# A nanobody against 50S ribosomal protein L7

The nanobody covers a surface of its target, 50S ribosomal protein L7 from the Terrabacteria group, made of one face of a helix, a neighbouring stretch of strand and the adjoining loops.

Target sequence: MSKHVPERMCVACRRRRPKGELLRLLLTTAGVEIDPTGKKPGRGAYVCKDSPECWEEKKLRRFAKGQAKALSEALRAFFA

Starting nanobody: EVQLVESGGGLVQAGGSLRLSCVASGIGANLDLMAWYRQPPGNERDWVATIVGEKTYEADSVKGRFTVSRDNAKNTLYLQMNSLEPEDTATYYCWDIRRSIWGQGTLVTVSS

The two are predicted to dock like this:
């Protein structure tokens, strides 16, 4: 049996990585939520699980806009 | 398993105030990484506020009017909503970020 691991792009560092190395974020029109199970319906985006540089507010601002600081702190707490 | 139940919604006139509650129950319930979202009628959910430990973050549209607080002894997250506007009309949900769990929602209707 062949095993294929899909890749996704991290919204912060823009590198493509195997999906399992990324944390899924759900996109809404007004904000972003963390989807740790990866199972919630909706449009997804991804961020690196093991790279604290990818959780920096500045790297997230274009993606998360006004929520960037909150998302940055939530990601740091989630992975602590 | 953890469950979240929101309450405190209702009908209020513009300029008024409401306090919403989100009670967490179940083994392992923890309120250190939580958020409030709202869904206006006919629209998608919008981020309202996030609490991370002792720090809170609010969307620009509610900053200065809405305050998030927590009572860990009661396993309850609060959203104090002041200076309400008709645009605040929505179903409000609390969200457990670590567990990816939503409550059932509580409806807030603000009339002019």
């Amino acid at each position: 049996m062949s095993k294929h691991v899909p890749e996704r792009m991290c919204v912060a560092c823009r590198r493509r990585r195997p999906k399992g190395e990324l944390l899924r974020l759900l996109l809404t029109t007004a904000g972003v939520e963390i989807d740790p199970t990866g199972k919630k319906p909706g449009r997804g985006a991804y961020v690196c699980k093991d790279s604290p540089e990818c959780w920096e507010e500045k790297k997230l601002r274009r993606f998360a806009k006004g929520q960037a600081k909150a998302l940055s702190e939530a990601l740091r707490a989630f992975f602590a | 398993e953890v469950q979240l139940v929101e309450s405190g919604g209702g009908l209020v006139q513009a300029g008024g105030s409401l306090r919403l509650s989100c009670v967490a129950s179940g083994i392992g319930a923890n309120l250190d990484l939580m958020a409030w979202y709202r869904q206006p009628p006919g629209n998608e959910r919008d981020w309202v506020a996030t609490i991370v430990g002792e720090k809170t973050y609010e969307a620009d549209s509610v900053k200065g009017r809405f305050t998030v607080s927590r009572d860990n002894a009661k396993n309850t997250l609060y959203l104090q909503m002041n200076s309400l506007e008709p645009e605040d009309t929505a179903t409000y949900y609390c969200w457990d970020i670590r567990r990816s769990i939503w409550g059932q929602g509580t409806l807030v209707t603000v009339s002019s």

Residues are numbered sequentially along each chain, without an antibody numbering scheme. The target's helix presents A70, A74, A77 and F78 alongside the polar Q67, K69 and E73. Its strand carries V32, E33 and I34, and the following loop carries P36 and K40. All structures and binding effects here are model predictions, so experiments might show something different. Each step applies one or more mutations to the running best nanobody.

## CDR2 and the base of CDR3

Step 1 is K55M/Y57F/W95D, which is predicted to help binding relative to the starting design. In CDR2, K55 has no steady contact, whereas M55 lies against target E73. F57 keeps the tyrosine's contacts with target K69, A70 and E73, so these do not need the hydroxyl. In CDR3, W95 rests against target K40, and D95 replaces that contact with a salt bridge, although it also sits near the like charge of target E33.

Elsewhere, binder R98 gains a contact with target F78, binder S100 a hydrogen bond to target D35, and binder W102 a contact with target K40. The salt bridge and the added packing are both plausible contributors, but the mutations arrive together and none can take the credit alone. All three are carried forward.

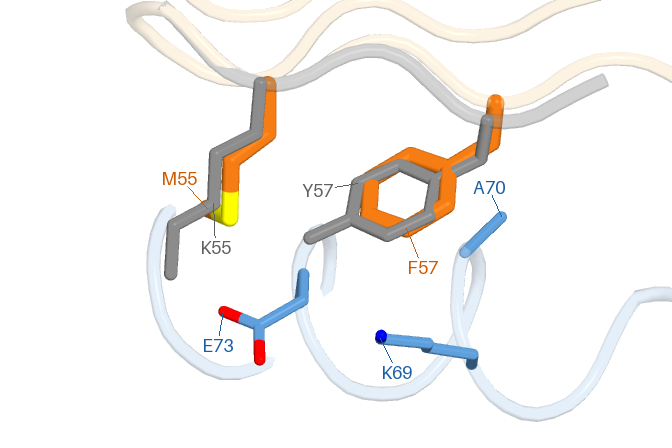
Y57F and K55M beside target K69, A70 and E73, with old side chains in gray, new ones in orange and target residues in blue. In every panel, a dashed line is a polar contact in that particular model; a bond that most other predictions lack is treated as absent in the text.

Computed for V52E in step 2: much weaker binding than the running best. Binder V52 sits against E73 and A74 of the target helix, and the glutamate variant cannot be placed reliably on the target. A likely reason is that it trades a small nonpolar contact for a negative charge next to target E73. V52 stays.

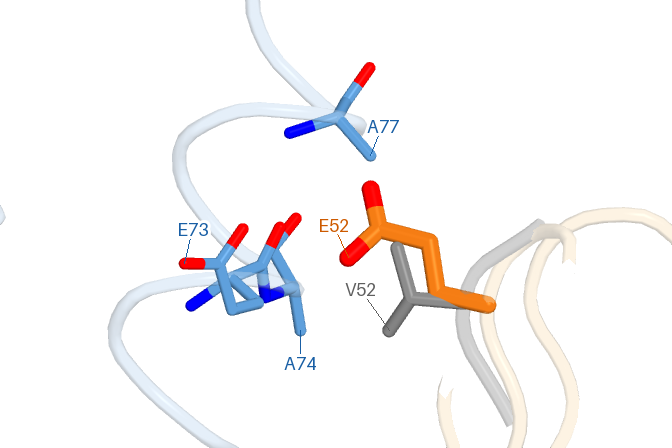
V52E laid onto the earlier pose, with target E73, A74 and A77.

In step 3, E58Y is predicted to underperform the running best by a wide margin. Binder E58, in CDR2, has no lasting contact with the target, and the variant has no dependable pose. The contacts do not explain this result, and the mutation is dropped.

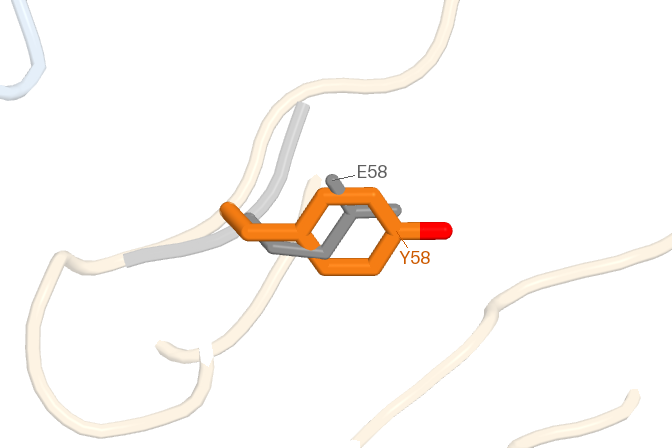
E58Y overlaid on the earlier pose, with no target residue near enough to draw.

## CDR1 and CDR2 along the helix

In step 4, the L33R/M55R/F57Y variant's affinity is estimated to be far lower than that of the running best. L33, in CDR1, covers a nonpolar patch formed by target A74, A77 and F78, while binder M55 and F57 both reach target E73. The variant's placement is uncertain. Putting a charged arginine on the nonpolar patch is a plausible cost, though this step cannot separate it from the CDR2 mutations. None is kept.

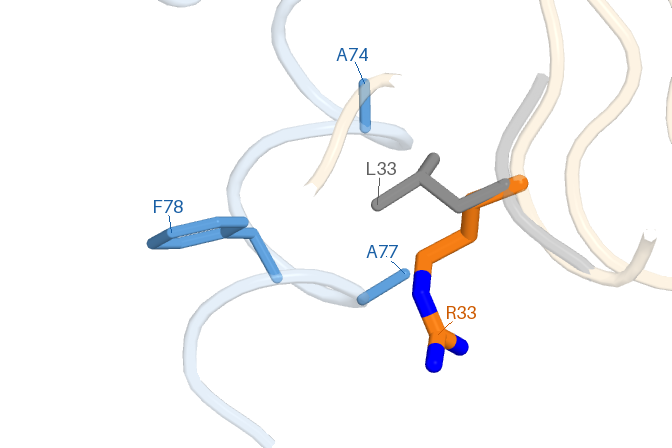
L33R on the earlier pose, beside target A74, A77 and F78.

## CDR3 at the target loop

Under S100G, step 5, predicted binding is improved. Binder S100 hydrogen-bonds to target D35 and leans on target P36, while glycine only grazes target P36 and K40. The design gains despite giving up contacts, so these do not account for the outcome. Glycine may let CDR3 adopt a more comfortable backbone shape against the loop. G100 is carried forward in the new running best.

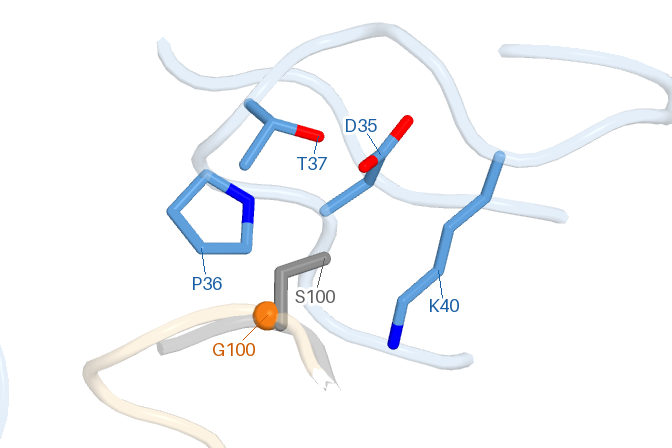
S100G beside target D35, P36, T37 and K40.

## CDR2 and CDR3 around the helix and strand

Step 6 brings V52S, which is predicted to hurt binding badly. The valine's contact with target E73 and A74 gives way to a complex that cannot be modelled with confidence. Serine is small and uncharged, so the charge repulsion proposed for glutamate cannot explain both results. Loss of the valine's branched, nonpolar surface fits both, and V52 is retained.

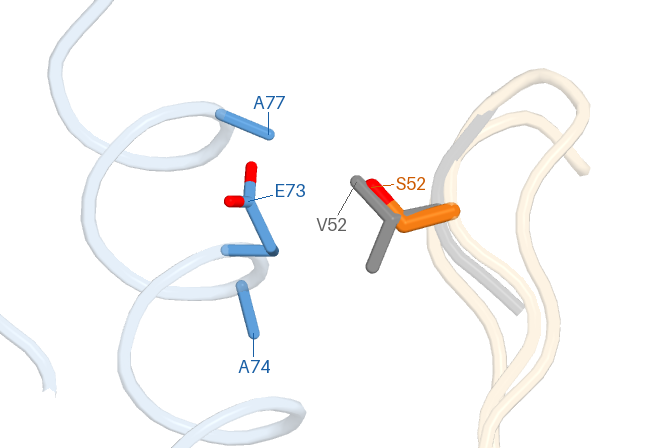
V52S superimposed on the earlier pose, with target E73, A74 and A77.

Computed for T50V/I97L/R98L in step 7: far weaker binding. In the running best, T50 just brushes target A70, binder I97 packs against target I34, and binder R98 hydrogen-bonds to the backbone of target A77. No reliable pose emerges for the variant. A leucine side chain cannot make the arginine's hydrogen bond, but the subtler changes at binder positions 50 and 97 may also matter. The set is discarded.

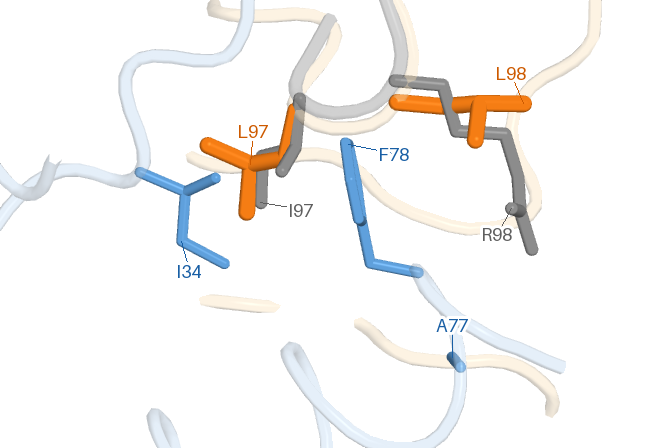
I97L and R98L on the earlier pose, with target I34, A77 and F78.

Step 8 applies E58Y to the design that now carries G100, and it is predicted to roughly match the running best. Neither glutamate nor tyrosine makes a steady target contact, which fits a neutral result. The contacts do not say why the same mutation fares so poorly in step 3, where the background differs only at binder position 100. E58 stays.

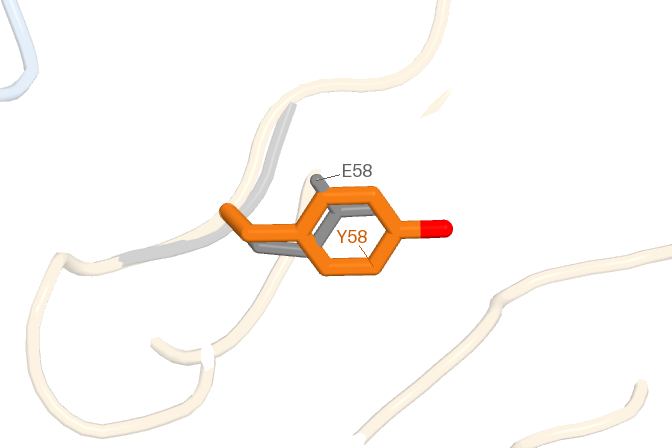
E58Y, with no target residue close enough to be shown.

## The helix face and the loop beside it

In step 9, the L33W/M55R/R98F variant's affinity is estimated to be far below that of the running best. The mutations replace the leucine on target A74, A77 and F78, the methionine on target E73, and the arginine bonded to the backbone of target A77. The new contacts are unknown because the pose is unreliable. Two large rings may crowd the end of the helix, and phenylalanine has no side-chain hydrogen-bond donor. Nothing is carried forward.

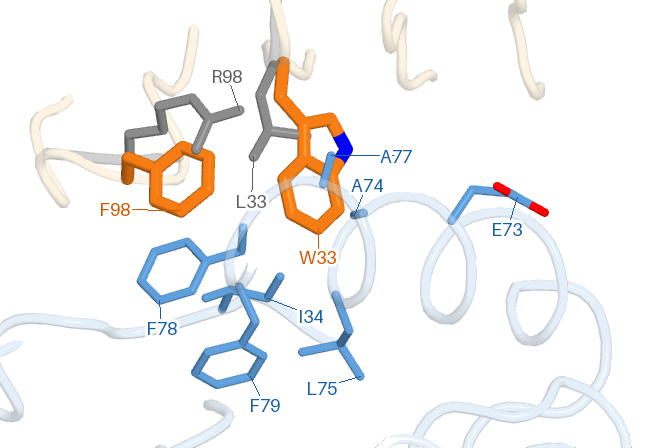
L33W and R98F laid onto the earlier pose, among target residues including I34, A74, A77 and F78.

Under L33R/F57Y/G100S, step 10, modelled binding is severely impaired. Two mutations restore starting residues: tyrosine where binder F57 meets target K69, A70 and E73, and serine where binder G100 skims the target loop. The third again charges the position facing the nonpolar patch. The variant finds no convincing pose and is dropped. Undoing step 5 probably costs something, but each mutation's share is unresolved.

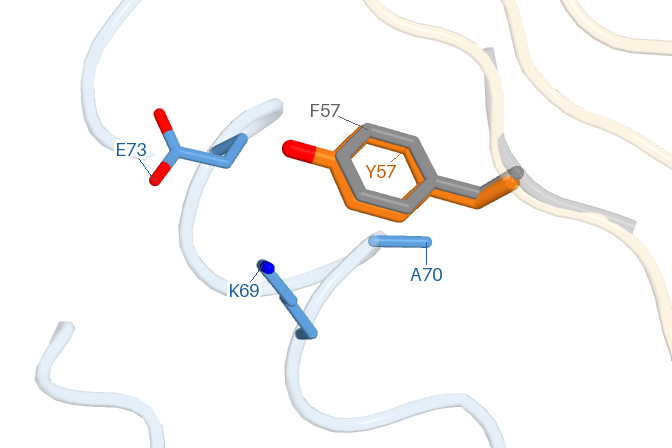
F57Y overlaid on the earlier pose, with target K69, A70 and E73.

Step 11 takes L33R alone, and it is predicted to hurt binding greatly. Leucine's fit against target A74, A77 and F78 is replaced by no trustworthy arrangement. These target side chains offer nothing to pair with a charge, which probably makes a long, strongly hydrated arginine a poor match. L33R is thus enough for a large predicted loss, though that does not clear its companions in steps 4 and 10. L33 stays.

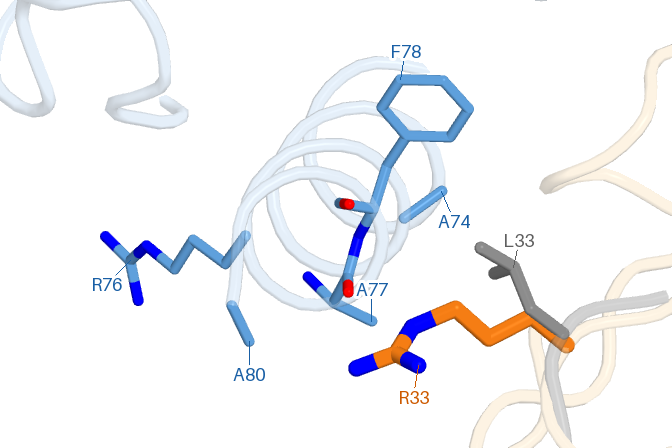
L33R on the earlier pose, with target A74, R76, A77, F78 and A80.

Computed for L33K/F57R/G100T in step 12: much weaker binding. Lysine brings another positive charge to the patch around target A77. Arginine removes the ring lying across target K69, A70 and E73, and threonine adds a branched side chain where glycine lightly meets target P36 and K40. Any of these could contribute, and there is no settled pose to distinguish them. The running best is unchanged.

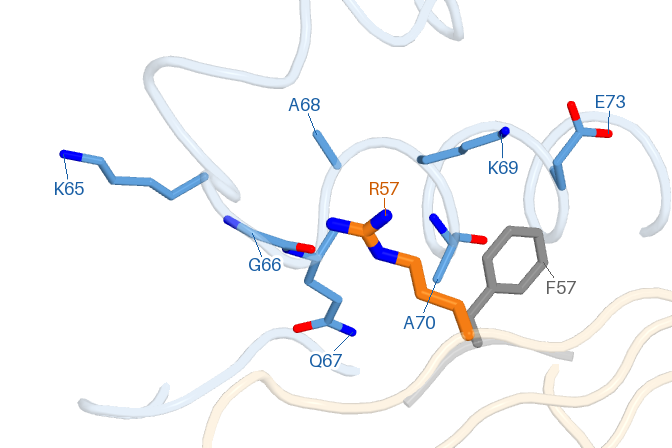
F57R superimposed on the earlier pose, with target K65 through A70 and E73.

In step 13, L33F/R98K/G100S is predicted to fall far short of the running best. Phenylalanine keeps the position facing target A74, A77 and F78 nonpolar, lysine keeps the charge near the backbone of target A77, and serine returns beside target P36. Even so, the binding mode is uncertain. Side-chain shape and hydrogen-bond geometry may matter as much as chemical class, although the loss of binder G100 confounds that reading. The set is not kept.

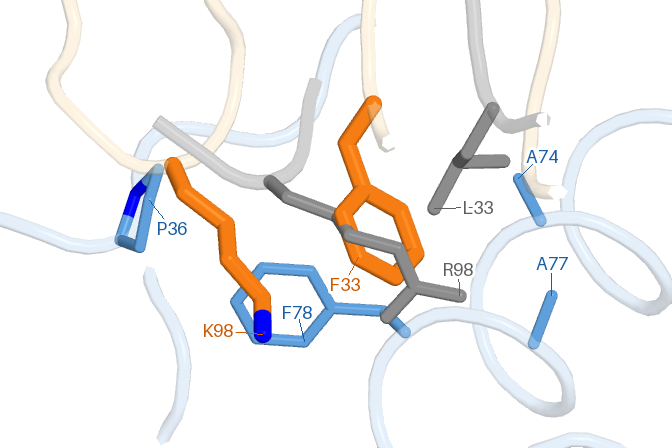
L33F and R98K with target P36, A74, A77 and F78.

## CDR3 between the loop and the helix end

In step 14, the R98L/R99G/G100N variant's affinity is estimated to be much lower than that of the running best. Beforehand, binder R98 bonds to the backbone of target A77, while binder R99 and G100 make only glancing contact around target P36. The variant cannot be positioned with confidence and is set aside. It removes two positive charges and shifts the glycine by one place, which could reshape CDR3 as well as remove the hydrogen bond.

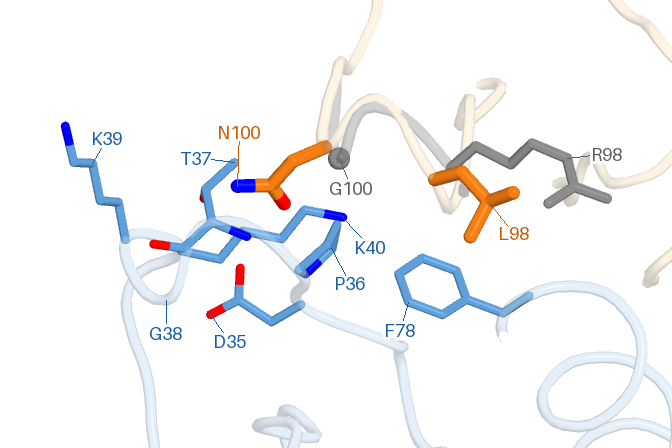
R98L and G100N on the earlier pose, with target D35 through K40 and F78.

Under D95G, step 15, predicted binding is sharply impaired. Binder D95 forms the salt bridge with target K40, and with glycine there the complex has no well-defined pose. This suggests that the salt bridge outweighs any repulsion from target E33, although glycine might also loosen the base of CDR3. D95 stays.

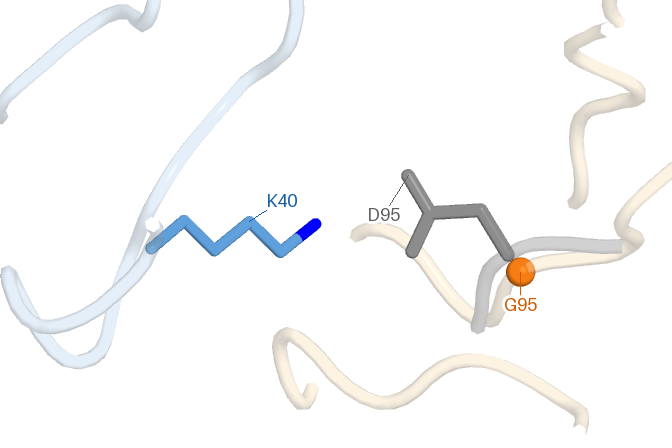
D95G laid onto the earlier pose, beside target K40.

Step 16 turns to R98Y, which is expected to hurt binding heavily. Arginine donates a hydrogen bond to the backbone of target A77, and the tyrosine variant yields no reliable contacts to compare. Exposed carbonyls near a helix's C-terminal end generally suit a flexible, positively charged donor, and a rigid, neutral tyrosine probably cannot fill that role. R98 is retained.

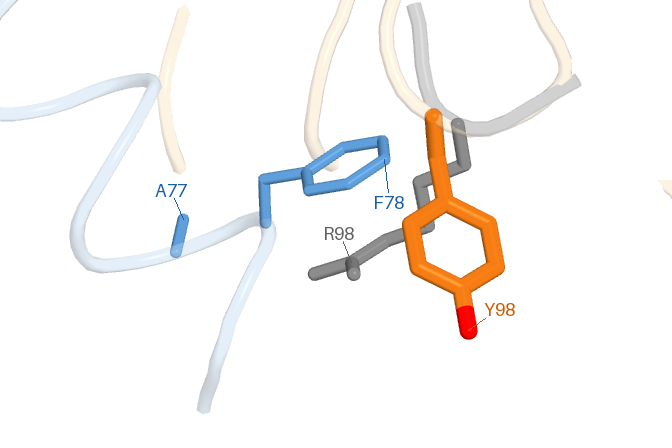
R98Y overlaid on the earlier pose, with target A77 and F78.

## The alanines of the helix

Computed for L33I/T50D/F57R in step 17: far weaker binding. Isoleucine changes the branching of the side chain on target A74, A77 and F78. Aspartate puts a charge where binder T50 brushes target A70, and arginine replaces the ring covering that same alanine. The pose is again doubtful. Two charges beside a small nonpolar residue may be costly, but no mutation is isolated, and none is kept.

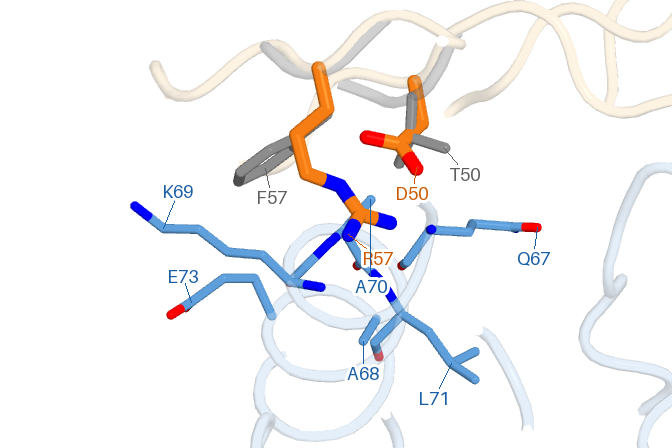
F57R and T50D on the earlier pose, with target Q67 through L71 and E73.

## The whole interface

The overall best design carries K55M/Y57F/W95D/S100G: EVQLVESGGGLVQAGGSLRLSCVASGIGANLDLMAWYRQPPGNERDWVATIVGEMTFEADSVKGRFTVSRDNAKNTLYLQMNSLEPEDTATYYCDDIRRGIWGQGTLVTVSS

It is predicted to bind far better than the start, with moderate confidence in the modelled interface. Its framework also takes part. Binder Y37 hydrogen-bonds to the backbone of target V32, binder E44 hydrogen-bonds to target T29, and binder R45 forms a salt bridge with target E33. Binder W47 rests on target Q67 and A70, and binder W102 on target K40. No step tests these positions.

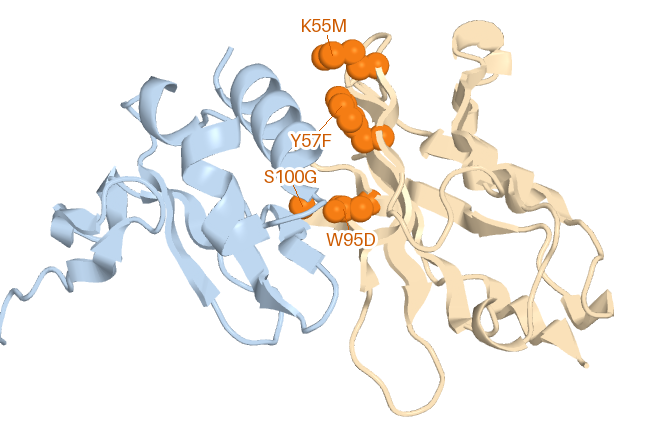
The final complex, with the target in pale blue, the binder in pale orange and side chains that differ from the start as orange spheres.

Along the target helix, the predictions favor nonpolar binder side chains: leucine at 33 and valine at 52, each supported by single mutations, plus methionine at 55 and phenylalanine at 57, supported only in combination. In CDR3 they favor aspartate at 95 facing target K40, arginine at 98 reaching the backbone of target A77, and glycine at 100 beside the loop. Binder I97 supplies nonpolar contact with the strand but is never changed alone. The predictions argue against a charge at 33, polar or acidic residues at 52, and giving up D95 or R98. Aromatic replacements at 33 and arginine at 55 or 57 also appear only in variants predicted to bind much worse, though always alongside other mutations.